Designing a minibinder against Vibrio ecotin

Target, ecotin from Vibrio: MKSKILFLLMLGAHFNAFSATNYQVNVVVTEPQSTFIFPTFEISSKGKSKTSFVDGCTYLGTLSEPSKNSIQLEATMSCNRDGATSRMEMPVFVLNSEGQSASYDLVENGIVVWKYSVEVKPSLKK

Starting binder: MTVDFFVEIEVIREGNDVYIRMRKLSDAAQERQQRVAALGLDEPEVFPDGRIRFYYKLRVTIN

In silico complex, binder last:
């Protein structure tokens, strides 16, 4: 009885262990006088890219799997402000494939003057 | 977990557009930049083509 249950659990784990490839991404970028809360977007970890837009800024994220248990989020943020365009290559996040939150702070004279925060979690969509 | 490290930042201007590039430093360059910053010698460099290069401390926090 117990050994049959163990075999079934092992088979079930092998069957679907690596089928989830979509993630929900939440991005917040904080500047001295502005906070950009990008609308949530969903992206595949198979090297796919998606955009999100708020207040004249576009976040372009690319999600990949550098290893079996990790996901890598690469991004650029482009803003148009009063007719001037800025484009920034964002620092890379390498996160746990089960989902994780992380942030980068840009520190000047002991003061955080820029913050880039992400939350990445597996999509429960079927 | 929180970790501090330096990155190389280059600002490139093309007309009205501003491009900001970040580059990871090797371990040796990290140690050098830590010493340079501690001595207050980490001033921006301006190149003949108009690029501005400097080093910032980034703090990464993973929850």
């Amino acid at each position: 009885m117990k050994s049959k249950i163990l075999f079934l659990l092992m088979l079930g784990a092998h069957f679907n262990a690596f089928s989830a490839t979509n993630y929900q991404v939440n991005v917040v970028v904080t500047e001295p006088q502005s906070t950009f809360i990008f609308p949530t977007f969903e992206i595949s970890s198979k090297g796919k890219s998606k955009t999100s837009f708020v207040d004249g800024c576009t976040y372009l994220g690319t999600l990949s799997e550098p290893s079996k248990n990790s996901i890598q989020l690469e991004a650029t943020m482009s803003c148009n402000r009063d007719g001037a365009t800025s484009r920034m290559e964002m620092p890379v996040f390498v996160l746990n494939s089960e989902g994780q939150s992380a942030s980068y702070d840009l520190v000047e004279n002991g003061i955080v003057v820029w913050k880039y925060s992400v939350e990445v979690k597996p999509s429960l969509k079927k | 977990m929180t970790v501090d490290f330096f990155v190389e930042i280059e600002v490139i201007r093309e007309g009205n557009d501003v491009y900001i590039r970040m580059r990871k430093l090797s371990d040796a360059a990290q140690e050098r930049q830590q010493r340079v910053a501690a001595l207050g010698l980490d001033e921006p460099e301006v190149f003949p083509d108009g690029r501005i290069r400097f080093y910032y401390k980034l703090r990464v926090t993973i929850n």

All structures here, and all verdicts on how a change affects binding, are computed rather than measured.

Candidate 1. With the starting binder as the template, is changing its Met22 to Arg a gain, a loss or neutral for binding? Result: a predicted loss. Met22, on the binder's second strand, rests against the target's Met88 and Pro91. With Arg there, the complex cannot be modelled with confidence. A likely reason is that a bulky, charged side chain suits this greasy patch poorly. The template keeps Met22.

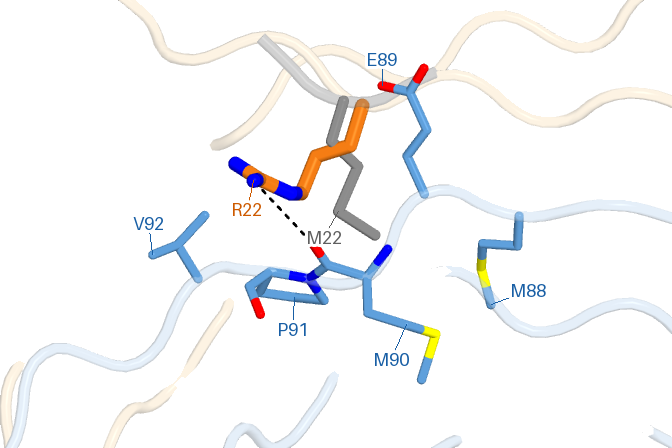
Met22 to Arg beside target residues Met88 through Val92, with the old side chain in gray, the new one in orange and the target's residues in blue. These views use one predicted model apiece and draw its polar contacts as dashes; the description keeps to bonds found in a majority of the models.

Candidate 2. Does changing Val18 to Pro make this a weaker binder? Result: not weaker, just about equivalent in the prediction. On the second strand, Val18 forms backbone hydrogen bonds with the target's Thr85 and Arg87. Proline, which has no amide hydrogen to donate, keeps only the Arg87 bond and leans on the target's Ser86. Binder Phe5 also loses touch with target Tyr104. New hydrogen bonds from binder Asp17 and Tyr19 to target Thr85 and Glu89 may compensate. Val18 stays.

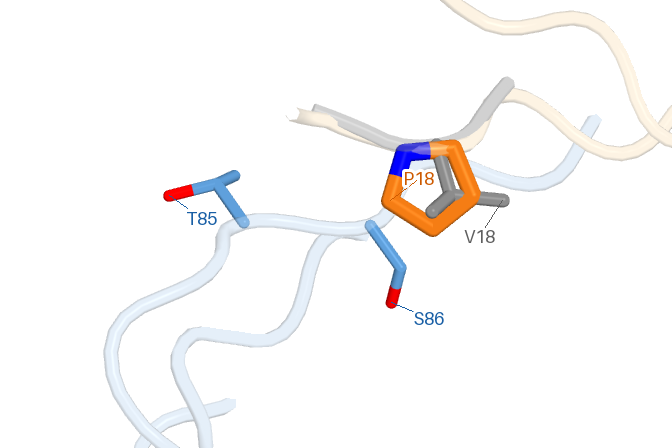
Val18 to Pro, with the target's Thr85 and Ser86.

Candidate 3. Does the Tyr56 to Lys variant bind ecotin more tightly than the template? Result: yes, it is predicted to bind more tightly. Tyr56, on the binder's fourth strand, lies against the target's Leu106. Lysine preserves that contact and also reaches the target's Glu108, forming a salt bridge. The benefit could come from the charge pair, or from replacing a rigid ring with a slim, flexible chain. Lys56 enters the template.

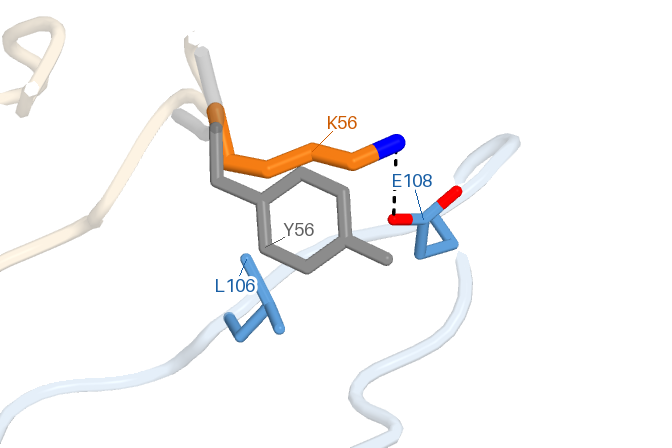
Tyr56 to Lys, with the target's Leu106 and Glu108.

Candidate 4. Is Tyr19 to Asp likely to harm binding? Result: no, it is expected to help. On the second strand, Tyr19 rests against the target's Arg87, whereas Asp forms a salt bridge with it. Nearby, binder Met22 trades its contact with target Met88 for a backbone hydrogen bond to Glu89, and binder Leu58 meets target Pro91. A small acid plausibly suits the arginine, though these other shifts may contribute. Asp19 is carried forward.

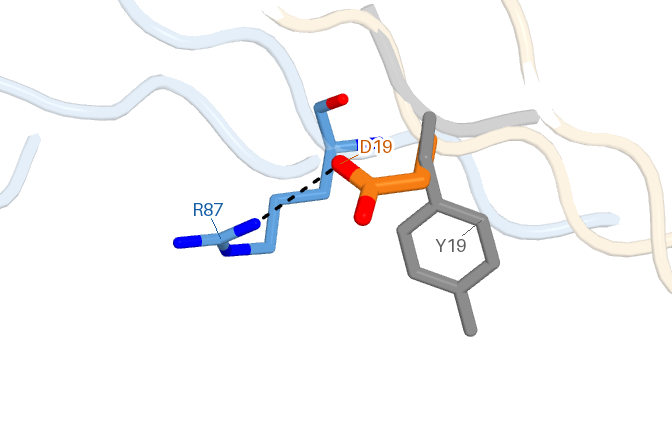
Tyr19 to Asp, with the target's Arg87.

Candidate 5. Should Ile20 to Gln be labelled a gain, a loss or neutral? Result: a large predicted loss. Ile20 ties the second strand to the target through backbone hydrogen bonds with Arg87 and Glu89, while its side chain presses on the target's Met88. The Gln variant has no reliable placement on ecotin. Its flexible, polar side chain probably makes a poor partner for the methionine. Ile20 remains.

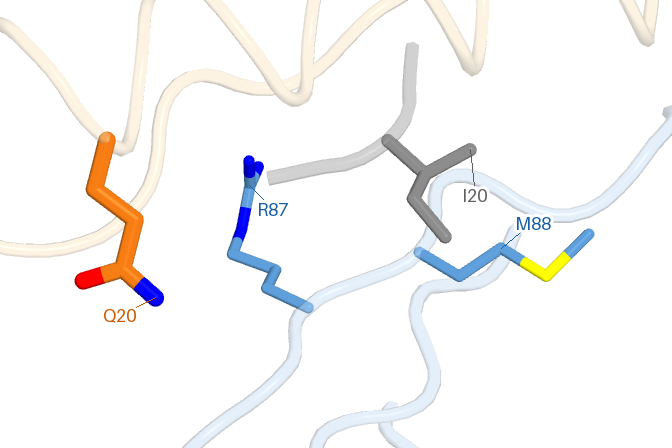
Ile20 to Gln, laid onto the template's pose, with the target's Arg87 and Met88.

Candidate 6. Would Val60 to Leu weaken the binder's hold? Result: no, the modelled binding is in fact stronger. Val60, on the fourth strand, touches the target's Tyr104. Leucine reaches one carbon farther and contacts both Tyr104 and the target's Phe93. Covering two aromatic rings with one hydrophobic side chain probably buries more nonpolar surface. Leu60 joins the template.

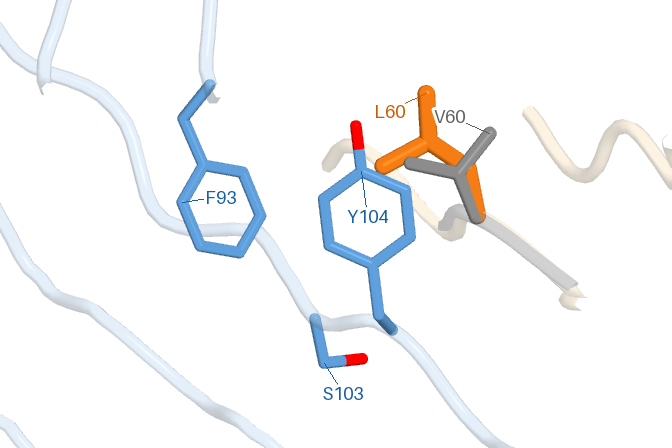
Val60 to Leu, with the target's Phe93, Ser103 and Tyr104.

Candidate 7. Does Lys57 to Tyr give tighter binding than the template? Result: no, predicted binding is weaker. Lys57, on the fourth strand, only grazes the target's Asp105, Leu106 and Val107. With Tyr, this position gains a backbone hydrogen bond to Val107, while binder Met22 loses its bond to target Glu89. That exchange does not clearly explain the decline. Lys57 is kept.

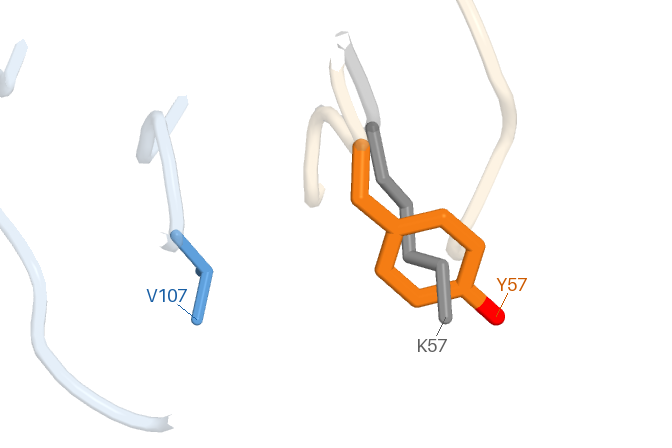
Lys57 to Tyr, with the target's Val107.

Candidate 8. Is Asp17 to Ser likely to be harmful? Result: no, it is predicted to be neutral. Asp17, at the start of the second strand, hydrogen bonds to the backbone of the target's Thr85. Serine also bonds to Thr85, although binder Asn16 slips away from target Ala84. A negative charge appears unnecessary here. The template retains Asp17.

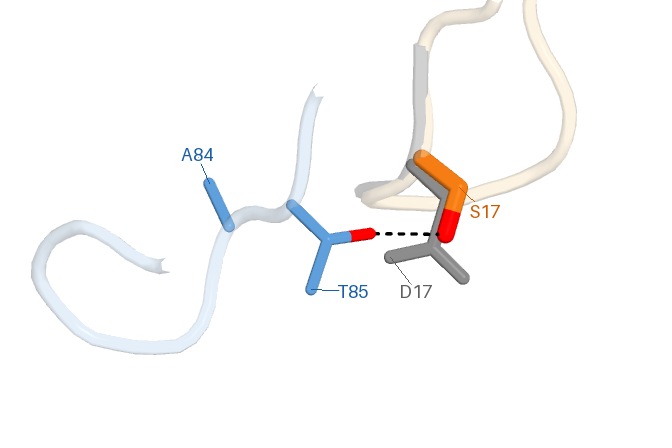
Asp17 to Ser, with the target's Ala84 and Thr85.

Candidate 9. Is Lys56 to Gln a gain, a loss or neutral? Result: neutral, as computed. Glutamine still lies against the target's Leu106 but gives up the salt bridge with the target's Glu108. This suggests that the earlier improvement over Tyr owes less to the charge pair than to having a slender, flexible chain beside the leucine. Lys56 stays.

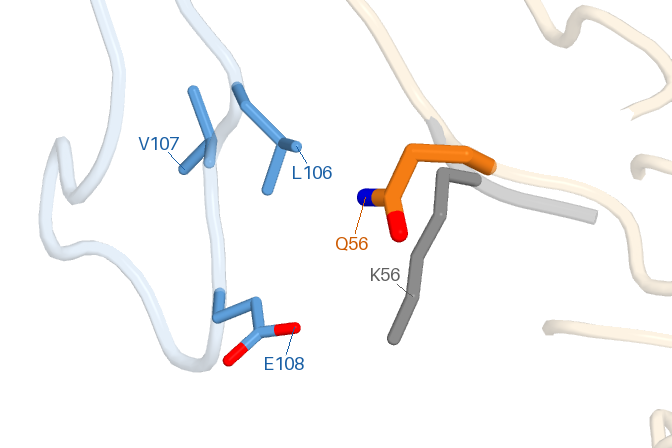
Lys56 to Gln, with the target's Leu106, Val107 and Glu108.

Candidate 10. Does Ile20 to His make for a weaker binder? Result: no, the two are predicted to be about equivalent. Histidine preserves both backbone bonds, to the target's Arg87 and Glu89, and the contact with its Met88. Along the strand, binder Asp17 settles against target Thr85 while binder Val18 leaves target Ser86. Although polar, the flat ring seems able to cover the methionine much as isoleucine does. Ile20 is retained.

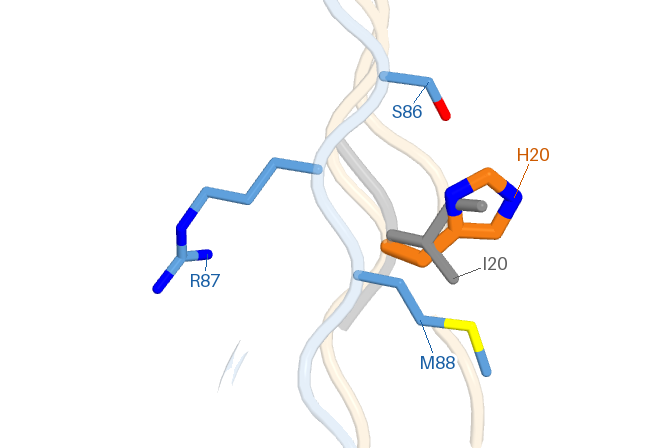
Ile20 to His, with the target's Ser86, Arg87 and Met88.

Candidate 11. Does the Ile20 to Ala variant hold ecotin more tightly than the template? Result: no, binding is predicted to be far weaker. Alanine leaves just a methyl group where isoleucine meets the target's Met88, and no trustworthy bound structure emerges. Taken with Gln and His, this suggests that the position needs a substantial, fairly rigid side chain to support the strand pairing. The template is unchanged.

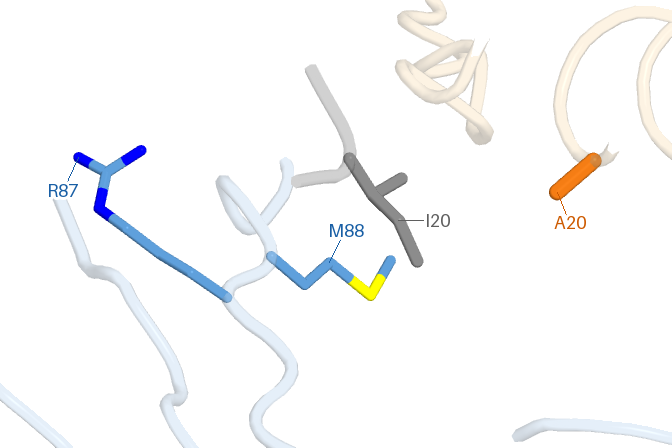
Ile20 to Ala, laid onto the template's pose, with the target's Arg87 and Met88.

Candidate 12. Is Phe5 to Leu likely to hurt binding? Result: no, the expected effect is neutral. Phe5, on the binder's first strand, sits against the target's Tyr104. The smaller leucine hardly reaches that ring, and binder Asn63 also loses its packing against target Ser101. The Phe5 contact may be dispensable because binder Leu58 and Leu60 already cover the tyrosine. Phe5 remains.

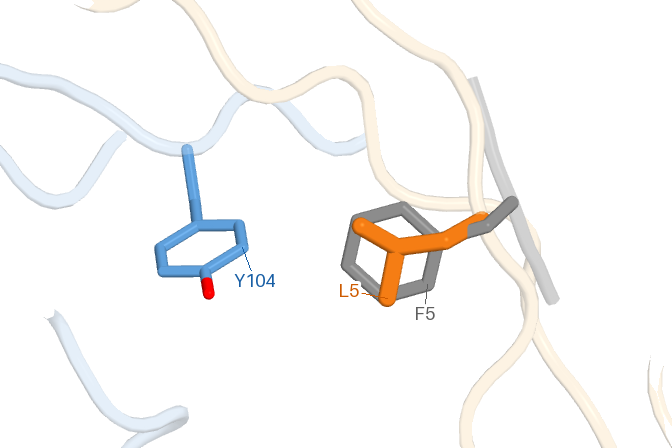
Phe5 to Leu, with the target's Tyr104.

Candidate 13. Does Asp17 to Lys count as a gain, a loss or neutral? Result: neutral in the prediction. Lysine loses aspartate's hydrogen bond to the target's Thr85 and only brushes that residue. Meanwhile, binder Asn16 leaves target Ala84 and forms its own backbone bond with Thr85, which may make up the difference. This end of the strand evidently tolerates even a charge reversal. Asp17 stays.

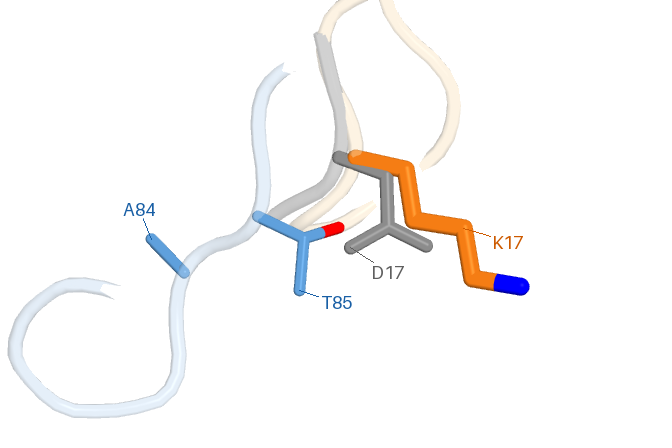
Asp17 to Lys, with the target's Ala84 and Thr85.

Candidate 14. Would Met22 to Gly leave the binder weaker? Result: not weaker, just comparable in modelled binding. In the template, Met22 rests on the target's Pro91 and bonds through its backbone to the target's Glu89. Glycine retains only a glancing contact with Glu89. Since the side chain can go at little cost, the setback with Arg probably reflects what arginine brings more than the loss of methionine. Met22 is kept.

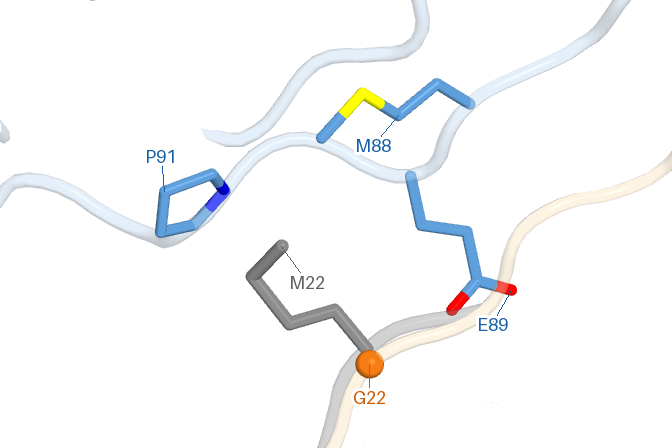
Met22 to Gly, with the target's Met88, Glu89 and Pro91.

Candidate 15. Does Lys56 to Arg tighten binding relative to the template? Result: no, computed binding is essentially unchanged. Arginine reproduces lysine's contact with the target's Leu106 and its salt bridge with Glu108. Binder Lys57 and Arg59 pick up contacts with target Val107, and binder Met22 swaps its bond to target Glu89 for contact with Met88, all without evident benefit. Lys, Gln and Arg look interchangeable here, and Lys56 remains.

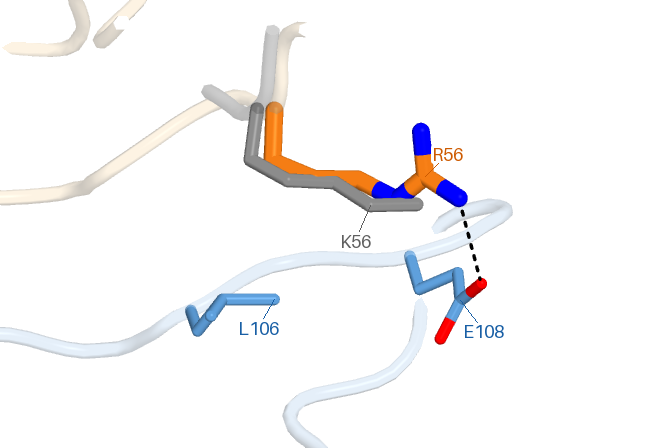
Lys56 to Arg, with the target's Leu106 and Glu108.

Candidate 16. Is Asp19 to Glu likely to damage binding? Result: no, it is predicted to be neutral. The longer acid loses the salt bridge with the target's Arg87 and comes close to the like charge of the target's Glu89. Binder Asn16 also replaces Asp17 in bonding to target Thr85. These contacts do not explain the tolerance, but they caution against crediting the salt bridge alone for Asp's advantage over Tyr. Asp19 stays.

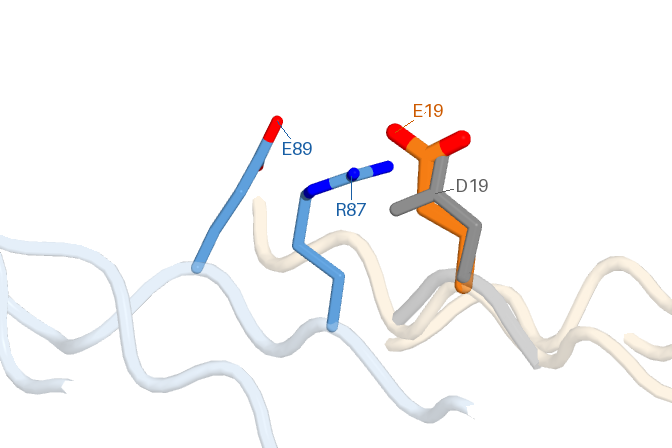
Asp19 to Glu, with the target's Arg87 and Glu89.

The best design overall is candidate 6, which combines Tyr56 to Lys, Tyr19 to Asp and Val60 to Leu. It ranks far above the starting binder in the predictions, and its interface is modelled with confidence.

Final binder: MTVDFFVEIEVIREGNDVDIRMRKLSDAAQERQQRVAALGLDEPEVFPDGRIRFYKKLRLTIN

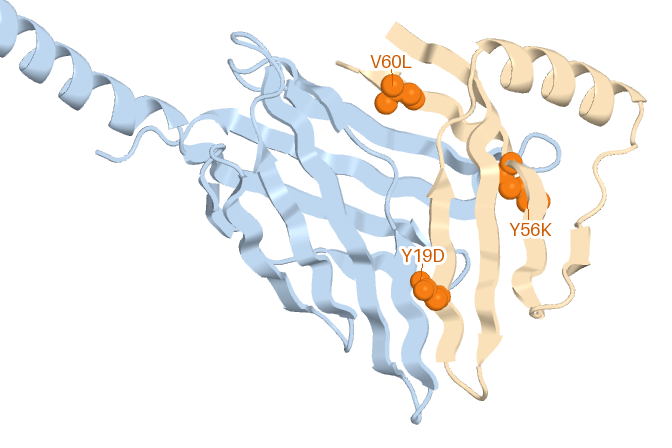
The whole final complex, with ecotin in pale blue, the binder in pale orange and the side chains that differ from the start as orange spheres.

What does ecotin want from a binder? The predictions favor two strands that pair with its own through backbone hydrogen bonds. Binder Val18 and Ile20 pair with target Thr85, Arg87 and Glu89, while binder Arg59, Thr61 and the terminal Asn63 pair with target Asp105, Ser103 and Ser101.

Among the binder's side chains, position 20 is the most sensitive of those tested, and calls for a substantial, fairly rigid group such as Ile or His against target Met88. Leu is favored over Val at position 60, where it spans target Phe93 and Tyr104 alongside binder Leu58. Position 19 does better with an acid than with Tyr, and position 56 with a long, flexible chain against target Leu106, although neither appears to require its salt bridge.

The predictions leave room for variation at binder positions 5, 17 and 18, and allow Gly at 22. They disfavor Arg at 22, Tyr at 57 and, most strongly, Gln or Ala at 20.